The target was a bacterial cysteine-rich CPCC domain-containing protein, possibly a single domain of it. The site faced by the antibody Fv spanned strands, neighbouring loops and helical residues.

Target sequence: MKYTCPCCGYKTLDDEHLFDICDICFWEDDWGQFLDPRSTGANYVTLIEGQKNYIKFGACEYEMIPHVRKPTHDDVKDENWKPIDVYNAD

Starting Fv: VH: EVQLVQSGAEVKKPGSSVKVSCKASGGNWRFYNFSWVRQAPGQGLEWMGVIKTVYGDTNYAQKFQGRVTITADESTSTAYMELSSLRSEDTAVYYCARQERRHDTLVSWGQGTLVTVSS VL: NFMLTQPHSVSESPGKTVTISCTRSSGNDDDLAIQWYQQRPGSAPTTVIYEGLIRFSGVPDRFSGSIDSSSNSASLTISGLKTEDEADYYCQSYDESTERVVFGGGTKLTVL

Binder residues carry H: or L: for the heavy or light chain, target residues have no prefix, and numbering is sequential along each chain. All structures and changes in binding were predicted by computation, and none was checked by measurement. Each design was built on and compared with the reference, the best design up to that point.

The first design combined H:N28W, H:R101N and H:R102V. In CDR-H1, H:Asn28 had hydrogen-bonded to Asp20 and Ile21. In CDR-H3, H:Arg101 had formed salt bridges with Glu28 and Glu61, and H:Arg102 had bonded to the Gly41 backbone. The predicted binding outlook was strongly negative, and the start remained the reference. Tryptophan and valine offered only packing, while H:Asn101 hydrogen-bonded to Glu28 without either salt bridge. Removing polar contacts and positive charge from an acidic surface probably contributed, though no substitution was isolated.

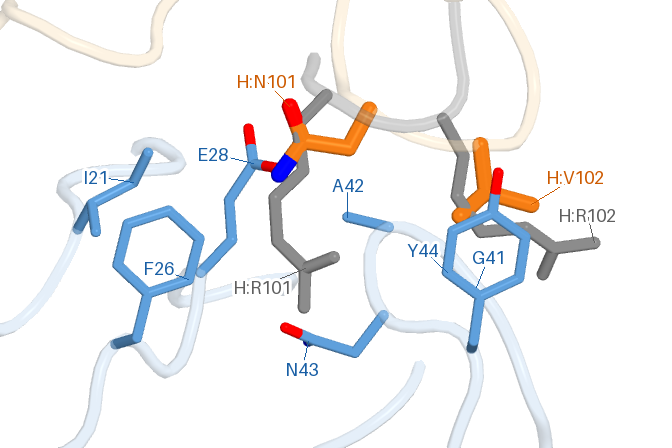
H:R101N and H:R102V are shown near Glu28, Asn43 and Tyr44, with old side chains gray, new ones orange and target residues blue. In every panel, a dashed line is a polar contact in that particular model; only those that persist from model to model count as bonds in the text.

The next design paired H:T105L, at a CDR-H3 position without lasting target contact, with L:F56Y in CDR-L2, where phenylalanine had rested against Leu18 and Phe19. For binding, the pair was predicted to be beneficial, and both were carried forward. H:Leu105 reached Phe19, and L:Tyr56 kept Phe19 while releasing Leu18. Extra nonpolar cover for that ring may have helped, but the two effects could not be separated.

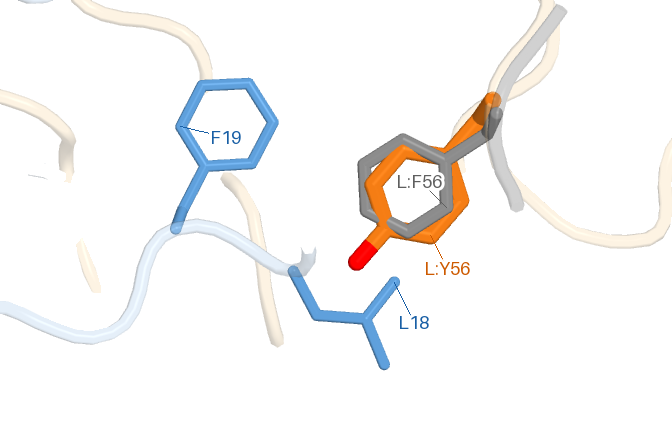
L:F56Y is shown beside target Leu18 and Phe19.

H:R98K, H:E100D and L:Y56H followed. In CDR-H3, H:Arg98 had engaged the Phe19 backbone and Glu28, while H:Glu100 had touched Ala42 with its negative charge close to Glu28. L:Tyr56 had contacted Phe19. The substitutions boosted predicted affinity, and this design became the reference. Lysine preserved the hydrogen bond and salt bridge, and histidine only grazed Leu18 and Phe19. The shorter H:Asp100 lay against Phe19 and Ala42 without crowding Glu28, suggesting relief of charge repulsion.

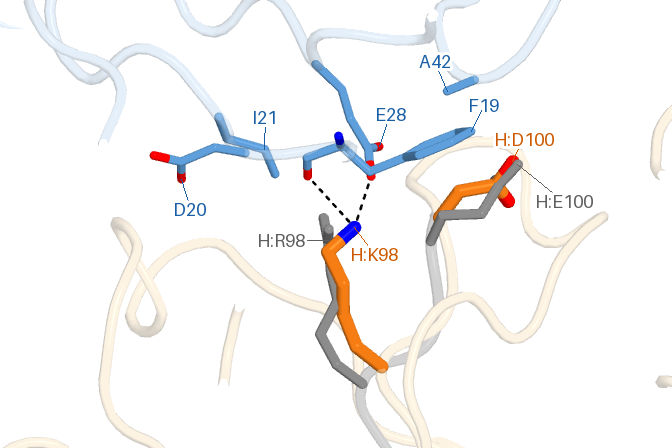
H:R98K and H:E100D are shown with target Phe19, Glu28 and Ala42.

Another design carried H:G27N, H:Y55I and L:Y50F. H:Gly27 had bonded through its backbone to Asp14, H:Tyr55 in CDR-H2 had touched His67, and the framework residue L:Tyr50 had contacted Phe19 and hydrogen-bonded to Asp30 and Gly32. The change was about neutral for modelled binding and was not kept. H:Asn27 added a bond to Asp14, H:Ile55 scarcely reached His67, and L:Phe50 exchanged its hydrogen bonds for contact with Trp31. Gains and losses may have cancelled.

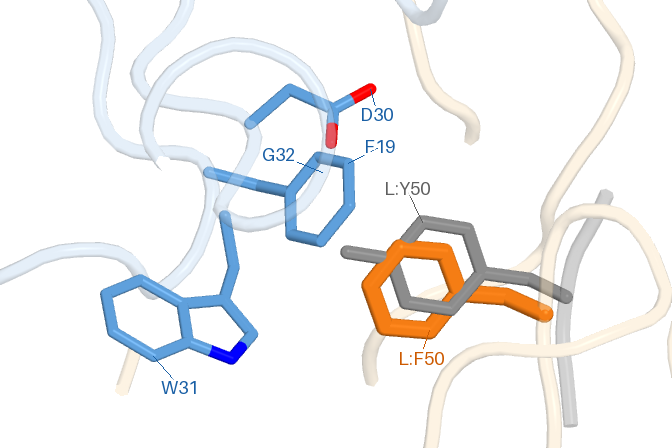
L:Y50F is shown among target Phe19, Asp30, Trp31 and Gly32.

H:N28I, H:D104Y and H:V107T came together. H:Asn28 had bonded to Asp20 and Ile21, H:Asp104 had no regular partner, and H:Val107 had leaned on Phe19. Predicted binding decreased, so the reference stood. H:Ile28 touched only Asp23, H:Tyr104 still had no partner, and H:Thr107 retained Phe19. The hydrogen bonds lost in CDR-H1 were the most plausible cause.

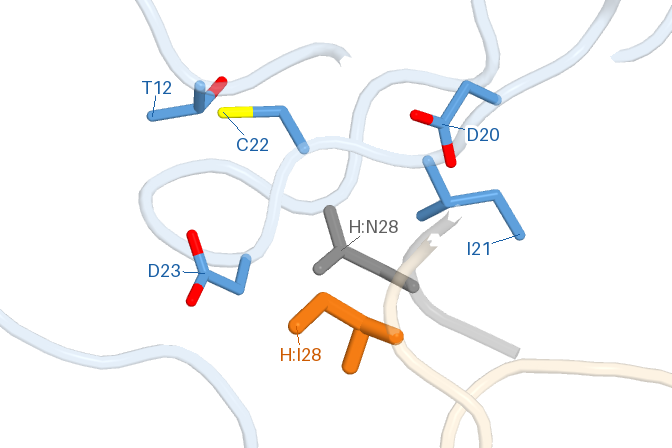
H:N28I is shown near target Asp20, Ile21 and Asp23.

The next substitutions were H:K98E, H:R101K and L:S57T. H:Lys98 had paired with Glu28, H:Arg101 had contacts including Phe26, Glu28, Asn43 and Glu61, and L:Ser57 had brushed Leu18. This binder was expected to be far looser than the reference and was set aside. It could not be placed reliably on the target, leaving its contacts unknown. An acid facing Glu28 would probably be repelled, and lysine may not reproduce arginine's spread of hydrogen bonds.

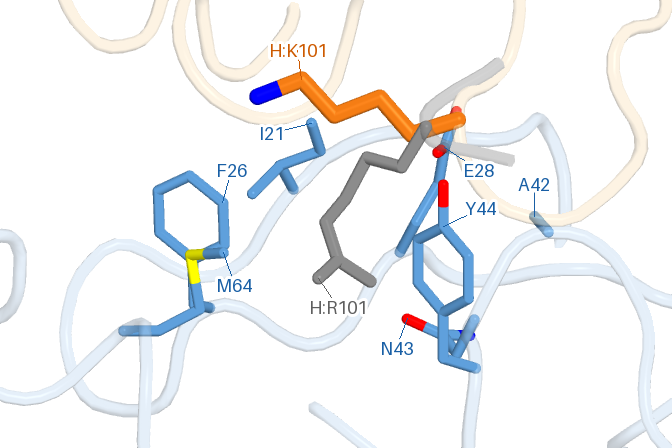
H:R101K is overlaid on the reference pose near target Phe26, Glu28 and Asn43.

H:F31L, H:D100A and L:H56Y were then combined. H:Phe31 had lain against Ile21, Asp23 and Phe26, and H:Asp100 against Phe19 and Ala42, while L:His56 had only skimmed Leu18 and Phe19. The computed outlook was positive, and all three entered the reference. Leucine kept the same partners, and H:Ala100 and L:Tyr56 both met Phe19. Nearby, H:Arg101 gained a salt bridge to Glu28 and a bond to the Phe26 backbone, and H:His103 reached Phe19. Removing the neighbouring acid may have freed the arginine to engage Glu28, although the credit belonged to the set.

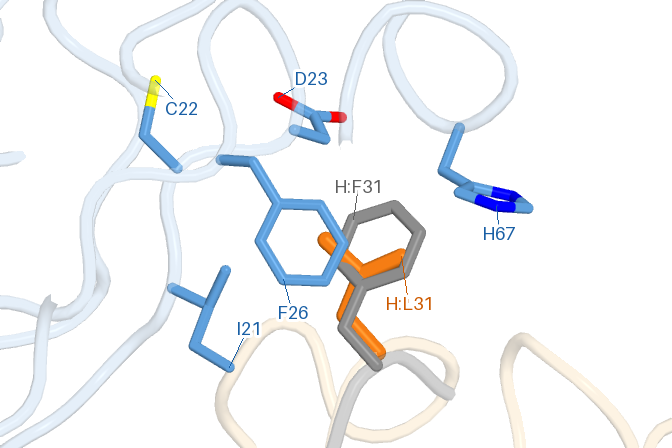
H:F31L is shown against target Ile21, Asp23 and Phe26.

H:Y55M accompanied H:R102S. The tyrosine had touched His67, and the arginine had bonded to Thr40 and Gly41 while lying along Ala42 and Tyr44. For binding, the pair was predicted to be roughly neutral, leaving the reference unchanged. Methionine retained His67. Serine lost Thr40 but kept the Gly41 bond and added a backbone bond with Ala42, suggesting that this loop could be held without a positive charge there.

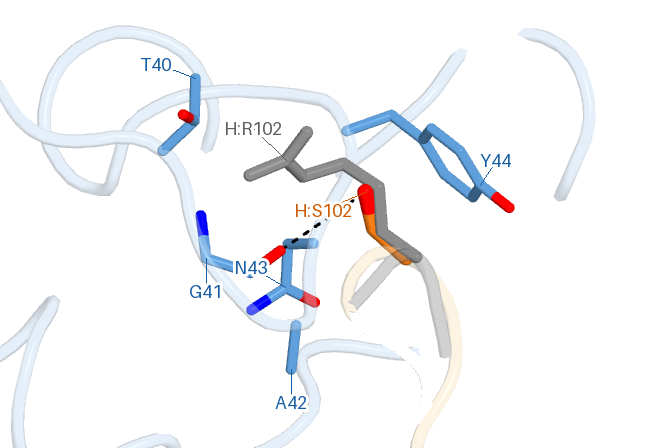
H:R102S is shown beside the target loop from Thr40 to Tyr44.

H:Y55F and H:L105T altered residues that had contacted His67 and Phe19, respectively. They largely spared predicted affinity and were not adopted. H:Phe55 touched Met64 as well as His67, whereas H:Thr105 had no persistent contact. Either the added packing offset the loss or neither position mattered much in this setting.

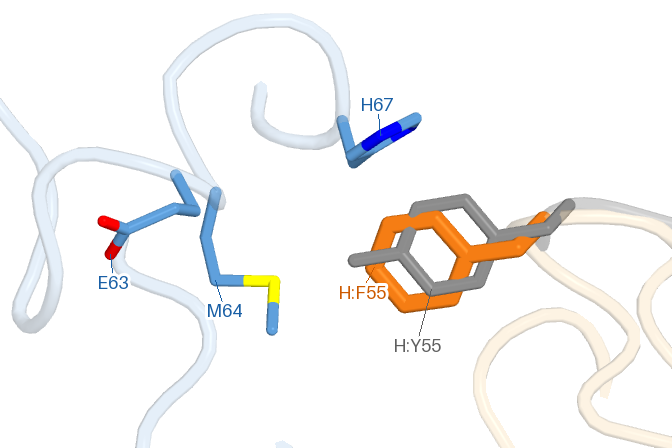
H:Y55F is shown near target Glu63, Met64 and His67.

H:K98R, H:A100E and H:L105T restored three starting residues. All three reference side chains had touched Phe19, and the lysine had also paired with Glu28. The change hurt modelled binding and was dropped. Arginine kept the lysine's contacts, threonine lost Phe19, and glutamate again sat close to Glu28. H:His103 also lost Phe19 and Asp30. Since H:L105T had just been tolerated in another pairing, repulsion from H:Glu100 was the leading explanation.

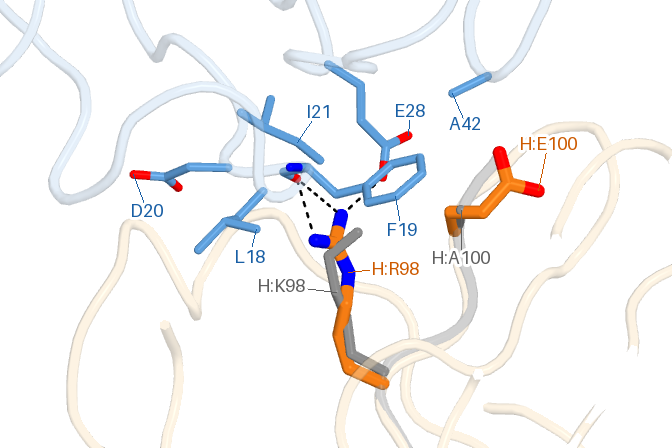
H:K98R and H:A100E are shown with target Phe19, Glu28 and Ala42.

H:R102M and H:H103M changed adjacent CDR-H3 residues. H:Arg102 had bonded to Thr40 and Gly41, while H:His103 had bonded to Asp30 and nestled against Phe19, Gly41 and Ala42. A decrease in binding was predicted, and the reference was retained. Both methionines packed against the target, but those hydrogen bonds disappeared, despite a new backbone bond with Ala42. Given the earlier tolerance of serine, lost polar contacts seemed a likelier cause than lost charge.

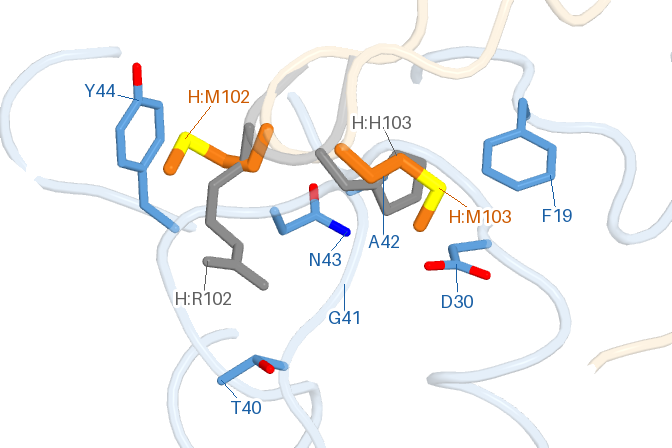
H:R102M and H:H103M are shown near target Phe19, Asp30, Gly41 and Tyr44.

H:G26D joined H:R102G and H:H103Y. H:Gly26 had lightly touched Asp14, H:Arg102 had lined the Thr40 to Tyr44 loop, and H:His103 had bonded to Asp30. The binder was expected to be much looser than the reference and was not kept. H:Asp26 approached the like charges of Asp14 and Asp15, H:Gly102 made only a backbone bond with Ala42, and H:Arg101 lost its Glu28 salt bridge. Tyrosine preserved the histidine's contacts, so repulsion and reduced loop packing were more evident suspects.

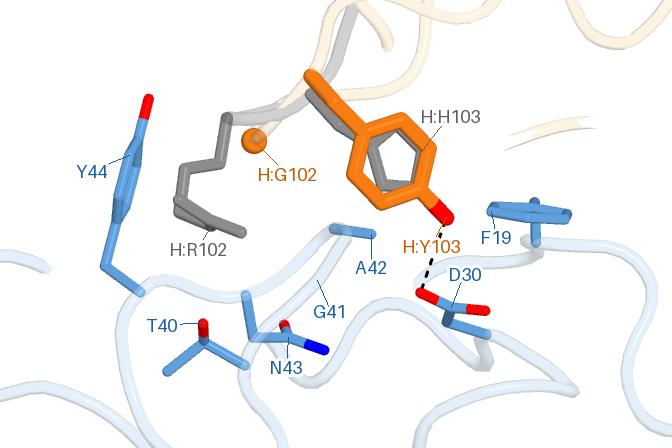
H:H103Y and H:R102G are shown with target Phe19, Asp30, Gly41 and Ala42.

In the design with H:L31W and H:A100E, the replaced leucine had covered Ile21, Asp23 and Phe26, and the alanine had met Phe19. The predicted outlook was negative, so the reference stayed. Tryptophan kept the leucine's partners and added a bond to the His67 backbone. Glutamate once more approached Glu28, and H:His103 again lost Phe19. This recurrence pointed to the acid, though a cost from tryptophan's bulk was not excluded.

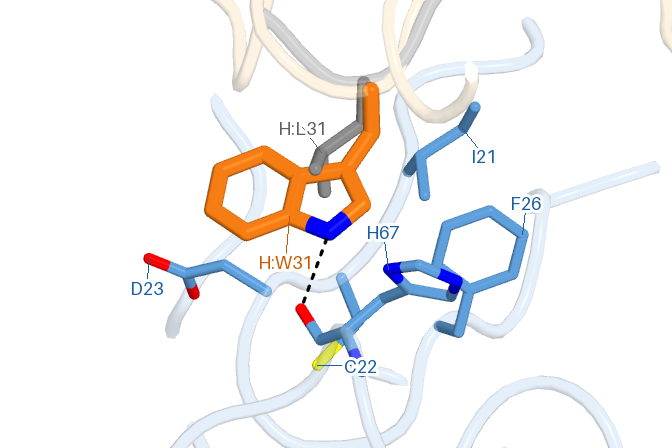
H:L31W is shown among target Ile21, Asp23, Phe26 and His67.

H:L31V, H:K98L and H:L105N were applied together. H:Leu31 had contacted Ile21, Asp23 and Phe26, H:Lys98 had engaged Phe19 and Glu28, and H:Leu105 had touched Phe19. For binding, the set was predicted to be highly detrimental and was discarded. No dependable model of the complex emerged, so contacts could not explain the result. Chemically, H:Leu98 could supply neither the lysine's salt bridge nor its side-chain hydrogen bond.

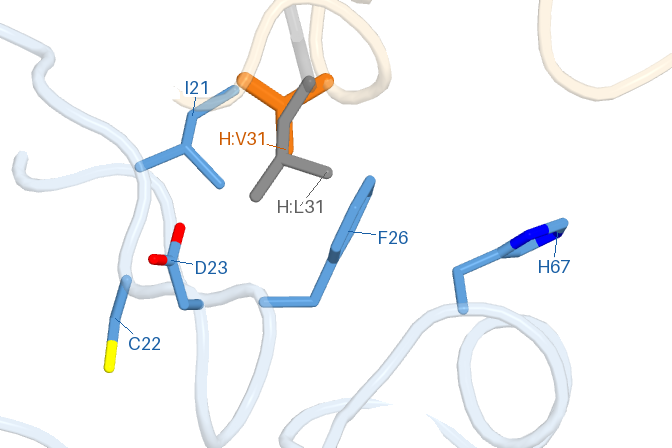
H:L31V is shown with target Ile21, Asp23 and Phe26.

H:G27V, H:N28Y and H:K98I replaced three hydrogen-bonding residues. The glycine had bonded to Asp14, the asparagine to Thr12, Asp20 and Ile21, and the lysine to Phe19 alongside its Glu28 salt bridge. The substitutions compromised predicted affinity and were not carried forward. Valine merely grazed Asp14, tyrosine touched only Asp23, and isoleucine found no stable partner. H:Tyr32 also lost its bond to Asp20. The combined loss of polar anchors probably accounted for the decline.

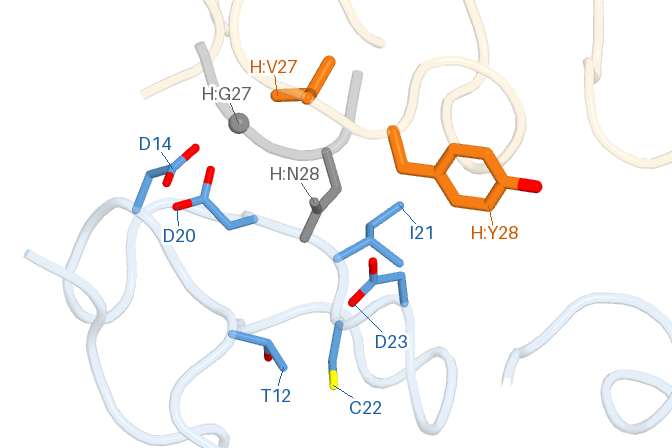
H:N28Y and H:G27V are shown near target Thr12, Asp14, Asp20 and Asp23.

A further design held H:V54A, H:K98R and L:N28S. H:Val54 had touched Phe26 and His67, H:Lys98 had engaged Phe19 and Glu28, and L:Asn28 in CDR-L1 had no consistent contact. The change was about neutral for computed binding, and the reference stood. All three positions kept their contact patterns, suggesting that arginine could stand in for H:Lys98 and strengthening the earlier case against H:Glu100.

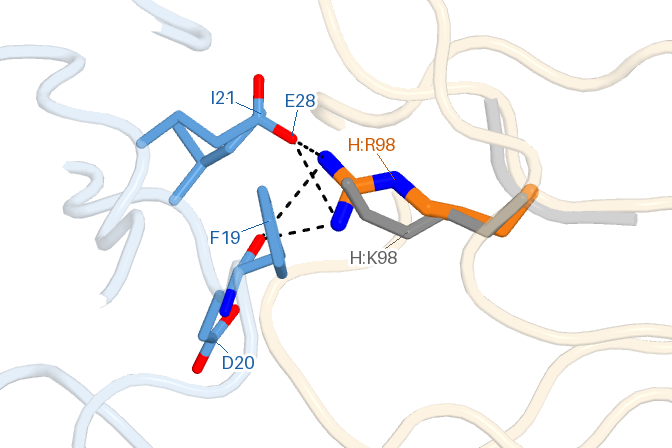
H:K98R is shown beside target Phe19, Asp20, Ile21 and Glu28.

The best design overall was the reference established by H:F31L, H:D100A and L:H56Y. It differed from the start by H:F31L, H:R98K, H:E100A, H:T105L and L:F56Y, and it was predicted to bind far better, with a confidently modelled interface.

Best design: VH: EVQLVQSGAEVKKPGSSVKVSCKASGGNWRLYNFSWVRQAPGQGLEWMGVIKTVYGDTNYAQKFQGRVTITADESTSTAYMELSSLRSEDTAVYYCAKQARRHDLLVSWGQGTLVTVSS VL: NFMLTQPHSVSESPGKTVTISCTRSSGNDDDLAIQWYQQRPGSAPTTVIYEGLIRYSGVPDRFSGSIDSSSNSASLTISGLKTEDEADYYCQSYDESTERVVFGGGTKLTVL

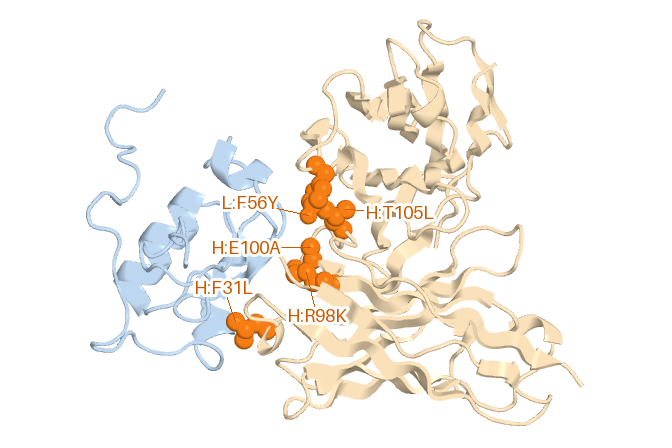
The whole complex is shown with the target pale blue, the binder pale orange and side chains that differ from the start as orange spheres.

Taken together, the predictions favored a binder that surrounded Phe19 and offered positive charge to Glu28 and Glu61, although grouped substitutions made each positional preference an inference. CDR-H3 carried most of this interface, with lysine or arginine at H:98, arginine at H:101 and a small, uncharged residue at H:100. Arginine or serine at H:102 suited the Gly41 loop, and histidine at H:103 linked Phe19 with Asp30. In CDR-H1, the favored residues were a hydrogen-bonding asparagine at H:28 and a medium-sized hydrophobic residue, leucine, at H:31.

H:Leu105, H:Val107, L:Tyr50 and L:Tyr56 completed the cover around Phe19, though H:105, L:50 and L:56 tolerated some variation, as did H:54 and H:55. The predictions disfavored designs that placed acids at H:26, H:98 or H:100, close to the target's own carboxylates, and those that traded the polar contacts of H:28, H:98 or the H:102 and H:103 pair for hydrophobic bulk.